The target is a putative restriction endonuclease domain-containing protein.

Target sequence: MLENIATSSGVSPLPSVESEDETAMPSLNHSYICLQILKQLISNETIEPLPELTLDIANGLTPGISIFPKAKIQSNPFRDILRFQERPILAIEVVSSSQIIQEMLQKATQLVNEGVKVVWTVEPYSRTVFVTTQNGETLFHEELIENEGIQVDFSKFFPKKIN

Starting minibinder: MKLKITKEEREAAKKVFKRAKKEKESVDEVLANVAPLIEKYPNSKFLQVLYDLLEYQRKIIAAGRLESIDLDLFERIVEKNQ

The predicted pose of the binder on its target:
């Protein structure tokens, strides 16, 4: 499963050939940061942050975290929904160490075009967050970010860079 | 708050990326041209973050996941951040 990290492929032609897609697997840093984000979000009683929810967009875009008003979400084990039709207020993506930020930002634009109000794309190496809206993207670094009444303090959990 | 960039820092960074695009510079050449800007503006958190983003792309290029630096991305970052 840990194969195919180094190839000579380019950005646009990174094809979905056989085993090359395995490099998009979540890393430790990806999983850790997703957890830290969720821990801050669950104290907000007005929202429901849902990890790894498939949205009815394209072939099933699945943000790392999709955030909805709490009233919009009710789990029913007897009536499951495979491709959720509501758009989250905010989608959060954490870039894995082997993923290409440009592709993640393209997905962020696609999500906004499909009705998501804002997307946060978190890049752990530079400890930055790209905020994508209809007006483009803006960069933040290691600070509190608030959009649509939803807050996460990114100053608290990024690993420090060590020389 | 958004990362702040001064007009002087923005214009200097824009020149680096416009040159890189025109000359088709490698990520290593771009990093070499950004490093003096960090020395010139040592209190610029924006330029330090910009350098770290470029280092990340260097790692992905070295791993064979990206063929070349995405200069359009960096031009957008420099142009739109205040």
């Amino acid at each position: 499963m840990l194969e195919n990290i180094a190839t000579s492929s380019g950005v646009s032609p990174l094809p979905s050939v056989e085993s090359e897609d395995e490099t998009a697997m979540p890393s430790l840093n990806h999983s850790y940061i997703c957890l830290q984000i969720l821990k801050q979000l669950i104290s907000n009683e007005t929202i429901e942050p849902l990890p790894e929810l498939t949205l009815d967009i394209a072939n099933g875009l699945t943000p790392g975290i999709s955030i909805f008003p709490k009233a919009k979400i009710q789990s029913n084990p007897f009536r499951d929904i495979l491709r959720f039709q509501e758009r989250p207020i905010l989608a959060i993506e954490v870039v894995s160490s082997s993923q290409i930020i440009q592709e993640m930002l393209q997905k962020a634009t696609q999500l906004v075009n499909e009705g998501v109000k804002v997307v946060w794309t978190v890049e752990p190496y530079s400890r930055t967050v790209f905020v994508t809206t209809q007006n483009g993207e803006t960069l933040f670094h290691e600070e509190l970010i608030e959009n649509e009444g939803i807050q996460v303090d990114f100053s608290k959990f990024f690993p420090k860079k060590i020389n | 708050m958004k990362l702040k960039i001064t007009k002087e820092e923005r214009e200097a960074a824009k020149k680096v990326f416009k040159r890189a695009k025109k000359e088709k510079e490698s990520v290593d050449e771009v990093l070499a041209n950004v490093a003096p800007l960090i020395e010139k503006y040592p209190n610029s958190k924006f330029l330090q973050v910009l350098y770290d983003l470029l280092e990340y792309q260097r790692k992905i290029i070295a791993a064979g996941r990206l063929e070349s630096i995405d200069l359009d991305l960096f031009e957008r970052i420099v142009e739109k951040n205040q």

All structures and changes in binding described here were computed, not measured.

## Variant 1: position 81

The first mutation was asparagine 81 to glycine, and the resulting binder was predicted to hold the target about as tightly as the incumbent, the best design so far. In the binder's C-terminal loop, Asn81 had touched target Leu139 and hydrogen-bonded to its backbone. Glycine made no lasting contact, so those interactions seemed to contribute little. The starting design stayed.

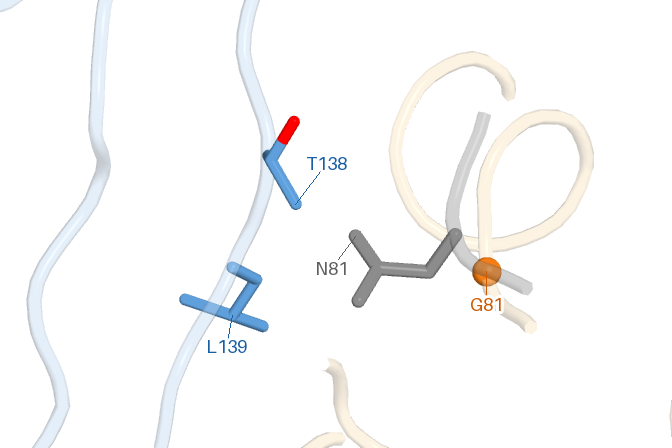
Asparagine 81 to glycine near target Thr138 and Leu139, with the old side chain gray, the new one orange and target residues blue. Here and below, any dashes link polar atoms that lie close in one sampled model; the discussion ignores those that don't recur across predictions.

## Variant 2: positions 45 and 73

For lysine 45 to leucine with leucine 73 to isoleucine, predicted affinity showed no real departure from the incumbent. On helix 3, Leu45 met target His141 as lysine had. On helix 4, Ile73 kept the contact with target Gln102 and added Leu105. Similar contacts brought a similar result, and neither mutation was kept.

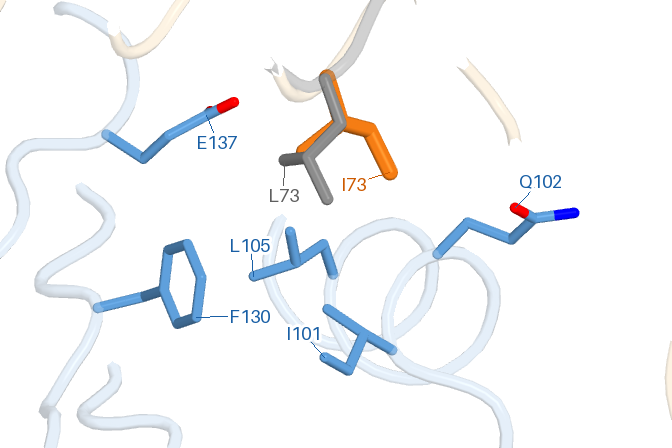
Leucine 73 to isoleucine, with target Ile101, Gln102 and Leu105 among the residues shown.

## Variant 3: positions 53 and 55

Carrying leucine 53 to lysine and glutamate 55 to serine, the modelled complex appeared far less stable than the incumbent's. On helix 3, Leu53 had rested against target Ser126 and Phe130, while Glu55 hydrogen-bonded to Tyr125. The rejected variant could not be placed reliably on the target. Burying lysine's charge may have been costly, but the two mutations could not be separated.

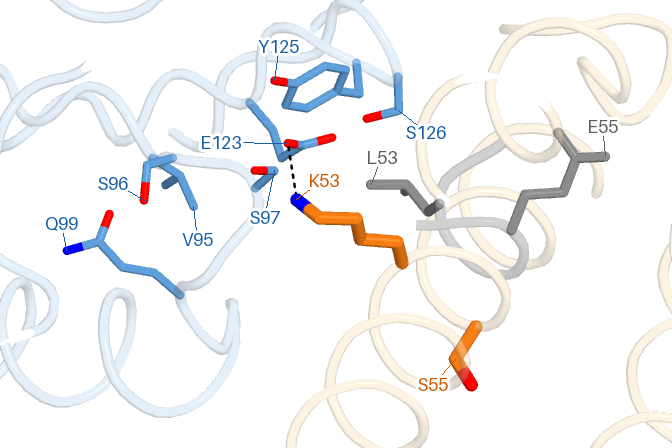
Leucine 53 to lysine and glutamate 55 to serine, near target Glu123, Tyr125 and Ser126.

## Variant 4: position 53

The model estimated that leucine 53 to asparagine boosted binding. Asparagine still touched target Phe130 and now hydrogen-bonded to Ser126, which leucine's side chain could not do. A compact, neutral amide probably suited this partly polar spot. Elsewhere, binder Tyr56 and Gln57 reached target Ile101, although binder Leu3 lost its backbone hydrogen bond to target Leu139. This variant became the incumbent.

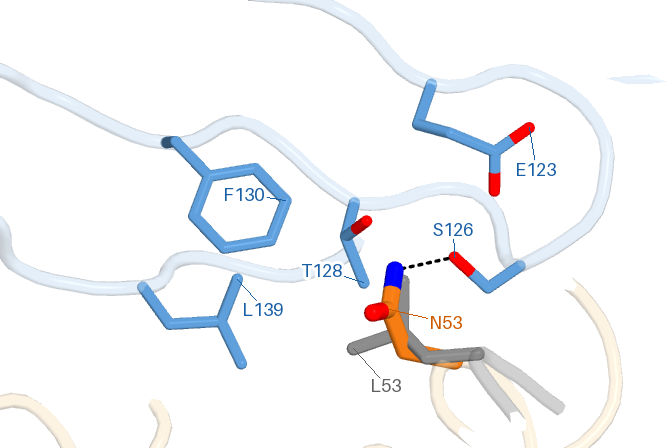
Leucine 53 to asparagine beside target Ser126, Thr128 and Phe130.

## Variant 5: positions 2 and 80

Next came lysine 2 to proline with lysine 80 to leucine, giving a binder predicted to be much tighter than the incumbent. In the N-terminal loop, Pro2 traded a backbone hydrogen bond to target Glu143 for contact with Thr138 and Phe140. In the C-terminal loop, Leu80 gave up a hydrogen bond to the backbone of target Asn135 and settled against Phe130, Glu137 and Leu139.

The binder also repositioned, restoring Leu3's backbone bond to target Leu139. Covering nonpolar surface on the target's strands plausibly helped, though neither mutation could claim the gain alone. Both were carried forward.

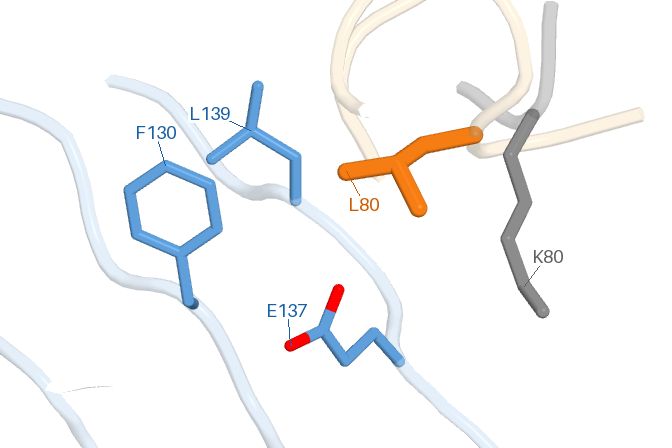
Lysine 80 to leucine near target Phe130, Glu137 and Leu139, with the old binder overlaid on the new pose.

## Variant 6: positions 70 and 80

With aspartate 70 to threonine and leucine 80 to serine, predicted affinity fell steeply from the incumbent's. Thr70, in a binder loop, made fuller contact with target Gln102. Ser80 hydrogen-bonded to the backbone of target Glu137 but left Phe130 and Leu139. A hydrogen bond was probably poor compensation for that nonpolar contact, although Thr70 may have contributed. Both were dropped.

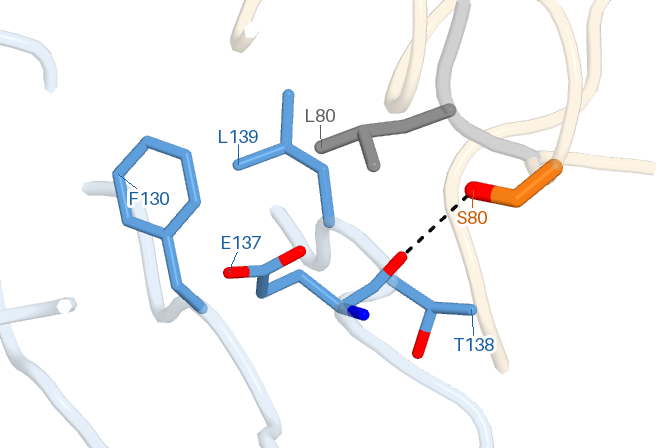
Leucine 80 to serine near target Phe130, Glu137 and Leu139.

## Variant 7: positions 1 and 56

Bearing methionine 1 to glycine and tyrosine 56 to arginine, the modelled complex appeared more stable than the incumbent's. On helix 3, Tyr56 had hydrogen-bonded to the backbone of target Ser96 and Gln99. Arginine kept those bonds, added another to the Ser97 backbone and formed a salt bridge with Glu123, while still touching Ile101 and Tyr125.

Its positively charged tip seemed well matched to backbone carbonyls beside an acidic side chain. However, Gly1 also gained a backbone hydrogen bond to target Glu143, so the credit could not be divided. The pair entered the incumbent.

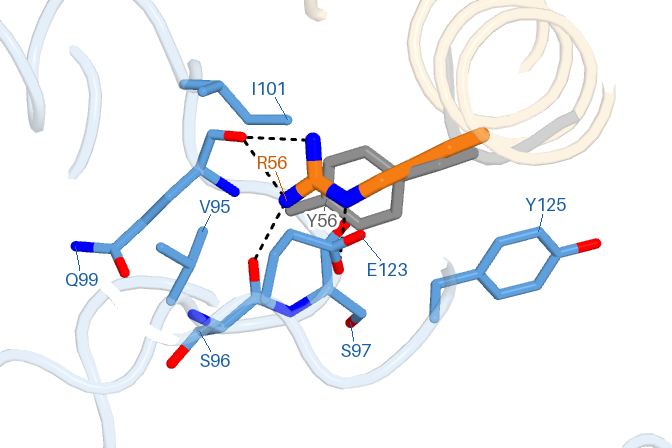
Tyrosine 56 to arginine among target Ser96, Ser97, Gln99 and Glu123.

## Variant 8: positions 60 and 76

The model estimated that isoleucine 60 to leucine with arginine 76 to serine greatly diminished binding. Residue 60, on helix 3, switched from target Ser98 to Ile100. On helix 4, Arg76 had formed a salt bridge with target Glu137, hydrogen-bonded to Gln102 and touched Leu105, whereas serine only grazed Glu137. Losing arginine's reach and charge was the likelier cause, and the incumbent stood.

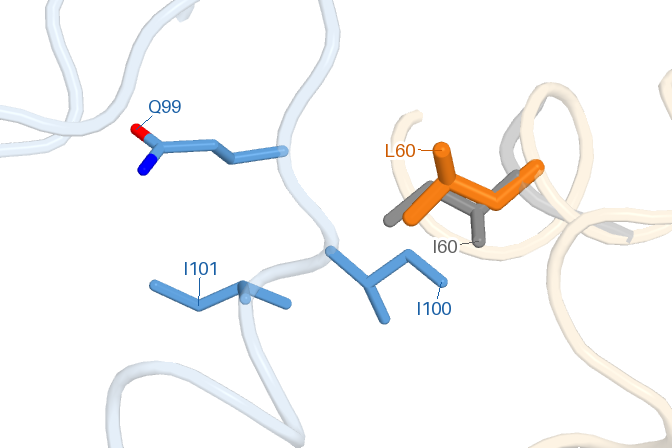
Isoleucine 60 to leucine near target Gln99, Ile100 and Ile101, with the old binder overlaid on the new pose.

## Variant 9: positions 65 and 72

Arginine 65 to methionine was evaluated with aspartate 72 to tryptophan, and the resulting binder was predicted to be far looser than the incumbent. Loop residue 65 still touched target Ser98. On helix 4, Trp72 lay against target Gln102 and Leu105, where aspartate had hardly made contact. Binder Pro2 and Glu55 lost some interactions, but the contacts did not clearly explain so large a decline. Neither mutation was kept.

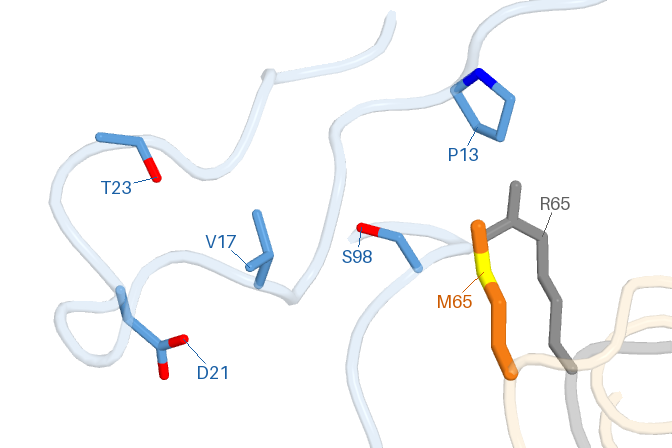
Arginine 65 to methionine, with target Val17, Asp21 and Ser98 among the residues shown.

## Variant 10: position 55

For glutamate 55 to leucine, predicted affinity stayed about level with the incumbent's. Leucine remained against target Tyr125 but gave up the hydrogen bond to it and the salt bridge with Lys161. Those polar interactions seemed dispensable, perhaps because water competed for them. Their loss in other variants was therefore a weak explanation for any decline. Glu55 stayed.

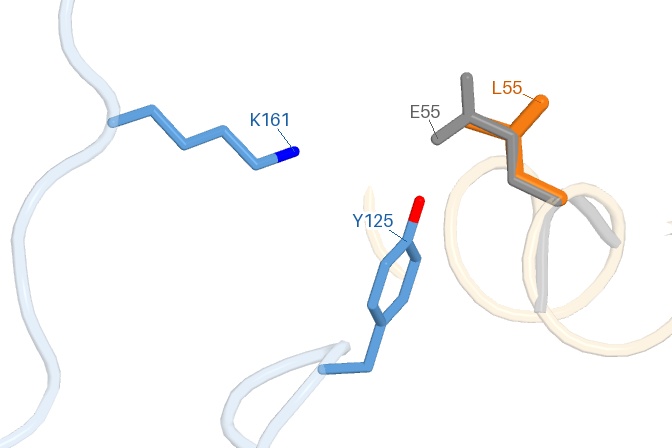
Glutamate 55 to leucine beside target Tyr125 and Lys161.

## Variant 11: positions 49 and 72

Carrying valine 49 to alanine and aspartate 72 to serine, the modelled complex appeared much less stable than the incumbent's. No dependable binding arrangement emerged. Val49, on helix 3, had nestled against target Thr128 and His141, while Asp72 only brushed Gln102. Removing valine's bulk was the more obvious suspect, though Asp72 was also replaced in the poorly performing variant 9. The pair was discarded.

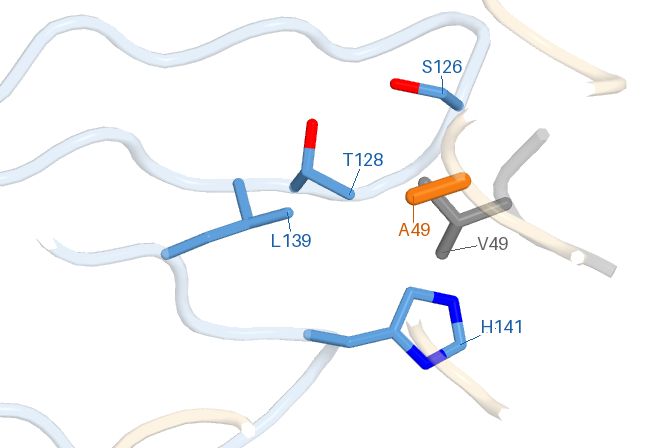
Valine 49 to alanine near target Thr128, Leu139 and His141.

## Variant 12: positions 3 and 65

The model estimated that leucine 3 to valine with arginine 65 to glutamine diminished binding. Val3 preserved the backbone bond to target Leu139 and added contact with Phe140 and His141, while Gln65 still met Ser98. Binder Leu80, however, lost touch with target Leu139. That loss may have mattered, as may Arg65's charge, which variant 9 also removed. The incumbent remained.

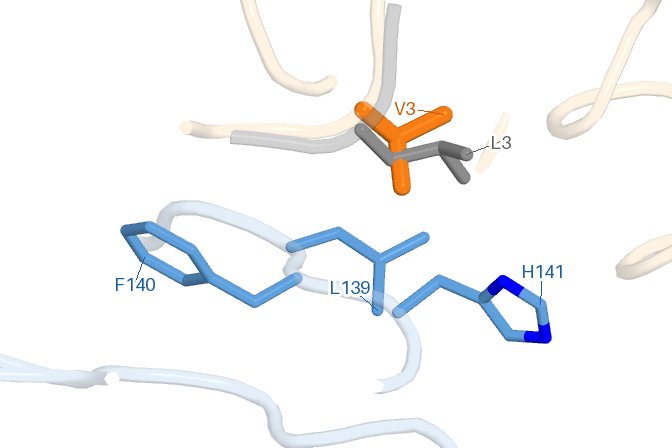
Leucine 3 to valine beside target Leu139, Phe140 and His141.

## Variant 13: positions 70 and 73

Aspartate 70 to glycine was paired with leucine 73 to lysine, yielding a binder predicted to be much looser than the incumbent. Its position on the target was uncertain. Leu73 had contacted target Ile101 and Gln102, while Asp70 lay at the fringe. Since isoleucine had been tolerated at 73, a charge there was a plausible problem, though glycine could also have loosened the binder's loop. Both were rejected.

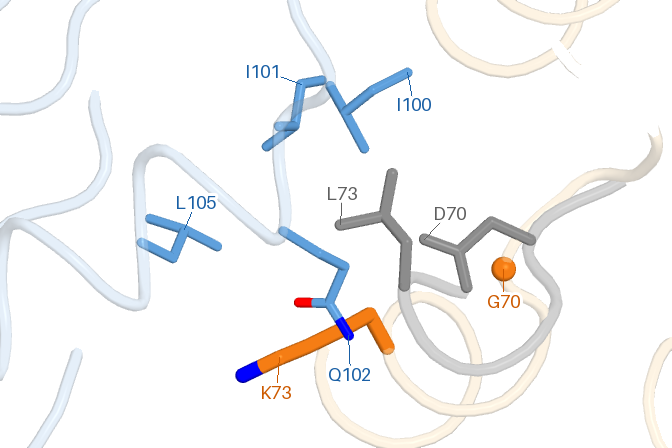
Leucine 73 to lysine and aspartate 70 to glycine near target Ile101 and Gln102, with the variant overlaid on the earlier design's pose.

## Variant 14: position 56

With arginine 56 to threonine, predicted affinity dropped sharply from the incumbent's. Threonine only skimmed target Glu123 and Tyr125, the salt bridge and the bonds to the Ser96, Ser97 and Gln99 backbone vanished, and the binder moved. As a lone mutation, this showed the importance of position 56, which apparently needed a side chain long enough to reach that target loop. Arg56 stayed.

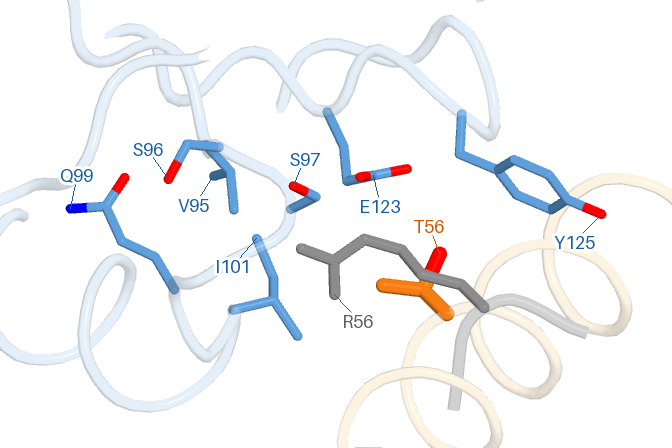
Arginine 56 to threonine among target Ser96, Ser97, Gln99, Glu123 and Tyr125.

## Variant 15: positions 52 and 56

Bearing aspartate 52 to valine and arginine 56 to lysine, the modelled complex appeared less stable than the incumbent's. Lys56 retained the salt bridge with target Glu123 and the bonds to Ser96 and Gln99, but lost the Ser97 bond and Ile101 contact. On the same helix, Val52 still touched target Tyr125 and Ser126 but could not pair with Lys161. Lysine looked like a partial substitute for arginine, though either mutation could have caused the decline. Neither was kept.

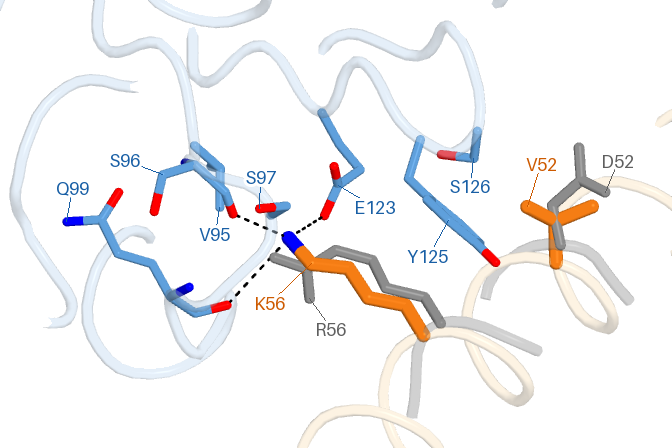
Arginine 56 to lysine and aspartate 52 to valine, near target Ser97, Glu123, Tyr125 and Ser126.

## Variant 16: positions 80 and 81

The model estimated that leucine 80 to tryptophan with asparagine 81 to leucine severely diminished binding. Trp80 touched target Phe130 and Glu137 but missed Leu139, and Leu81 lost the hydrogen bond to the Leu139 backbone. Because Asn81 had been dispensable in the starting design, a poor fit of the bulky tryptophan seemed the likelier cause. The incumbent was retained.

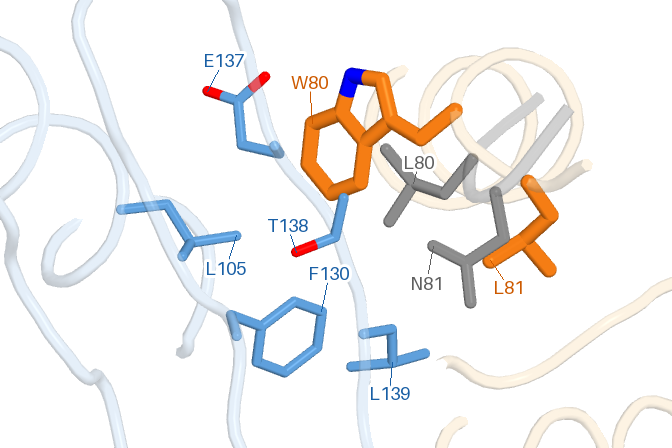
Leucine 80 to tryptophan and asparagine 81 to leucine, near target Phe130, Glu137 and Leu139.

## What the predictions favored

The best design was variant 7, carrying Gly1, Pro2, Asn53, Arg56 and Leu80. It had a confidently modelled interface and was predicted to bind far better than the start.

Final sequence: GPLKITKEEREAAKKVFKRAKKEKESVDEVLANVAPLIEKYPNSKFLQVLYDNLERQRKIIAAGRLESIDLDLFERIVELNQ

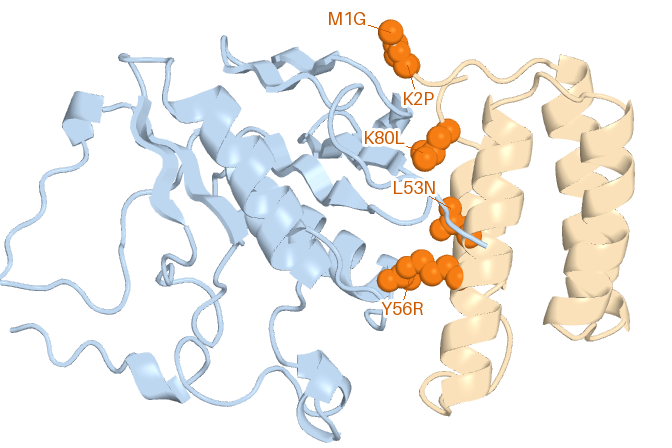
The final complex, with the target pale blue, the binder pale orange and side chains differing from the start as orange spheres.

The strongest evidence concerned binder positions 56 and 53. At 56, the predictions favored a long hydrogen-bond donor, with arginine reaching both the target's Ser96 to Gln99 loop and Glu123. At 53, they favored a compact, neutral polar side chain facing target Ser126.

Paired mutations suggested further preferences: leucine at binder position 80 for target Phe130 and Leu139, arginine at 76 for Glu137, and branched nonpolar residues at 49 and 73 for Thr128 and Ile101, respectively. The favored N-terminal loop set Pro2 against target Phe140 and bonded through its backbone to Leu139 and Glu143. Binder positions 45, 55 and 81 tolerated the substitutions tried in variants 1, 2 and 10.

The predictions argued against a short side chain at 56 and, less certainly, against shrinking 49 or 76, placing lysine at 53 or 73, putting serine or tryptophan at 80, and replacing Arg65 or Asp72.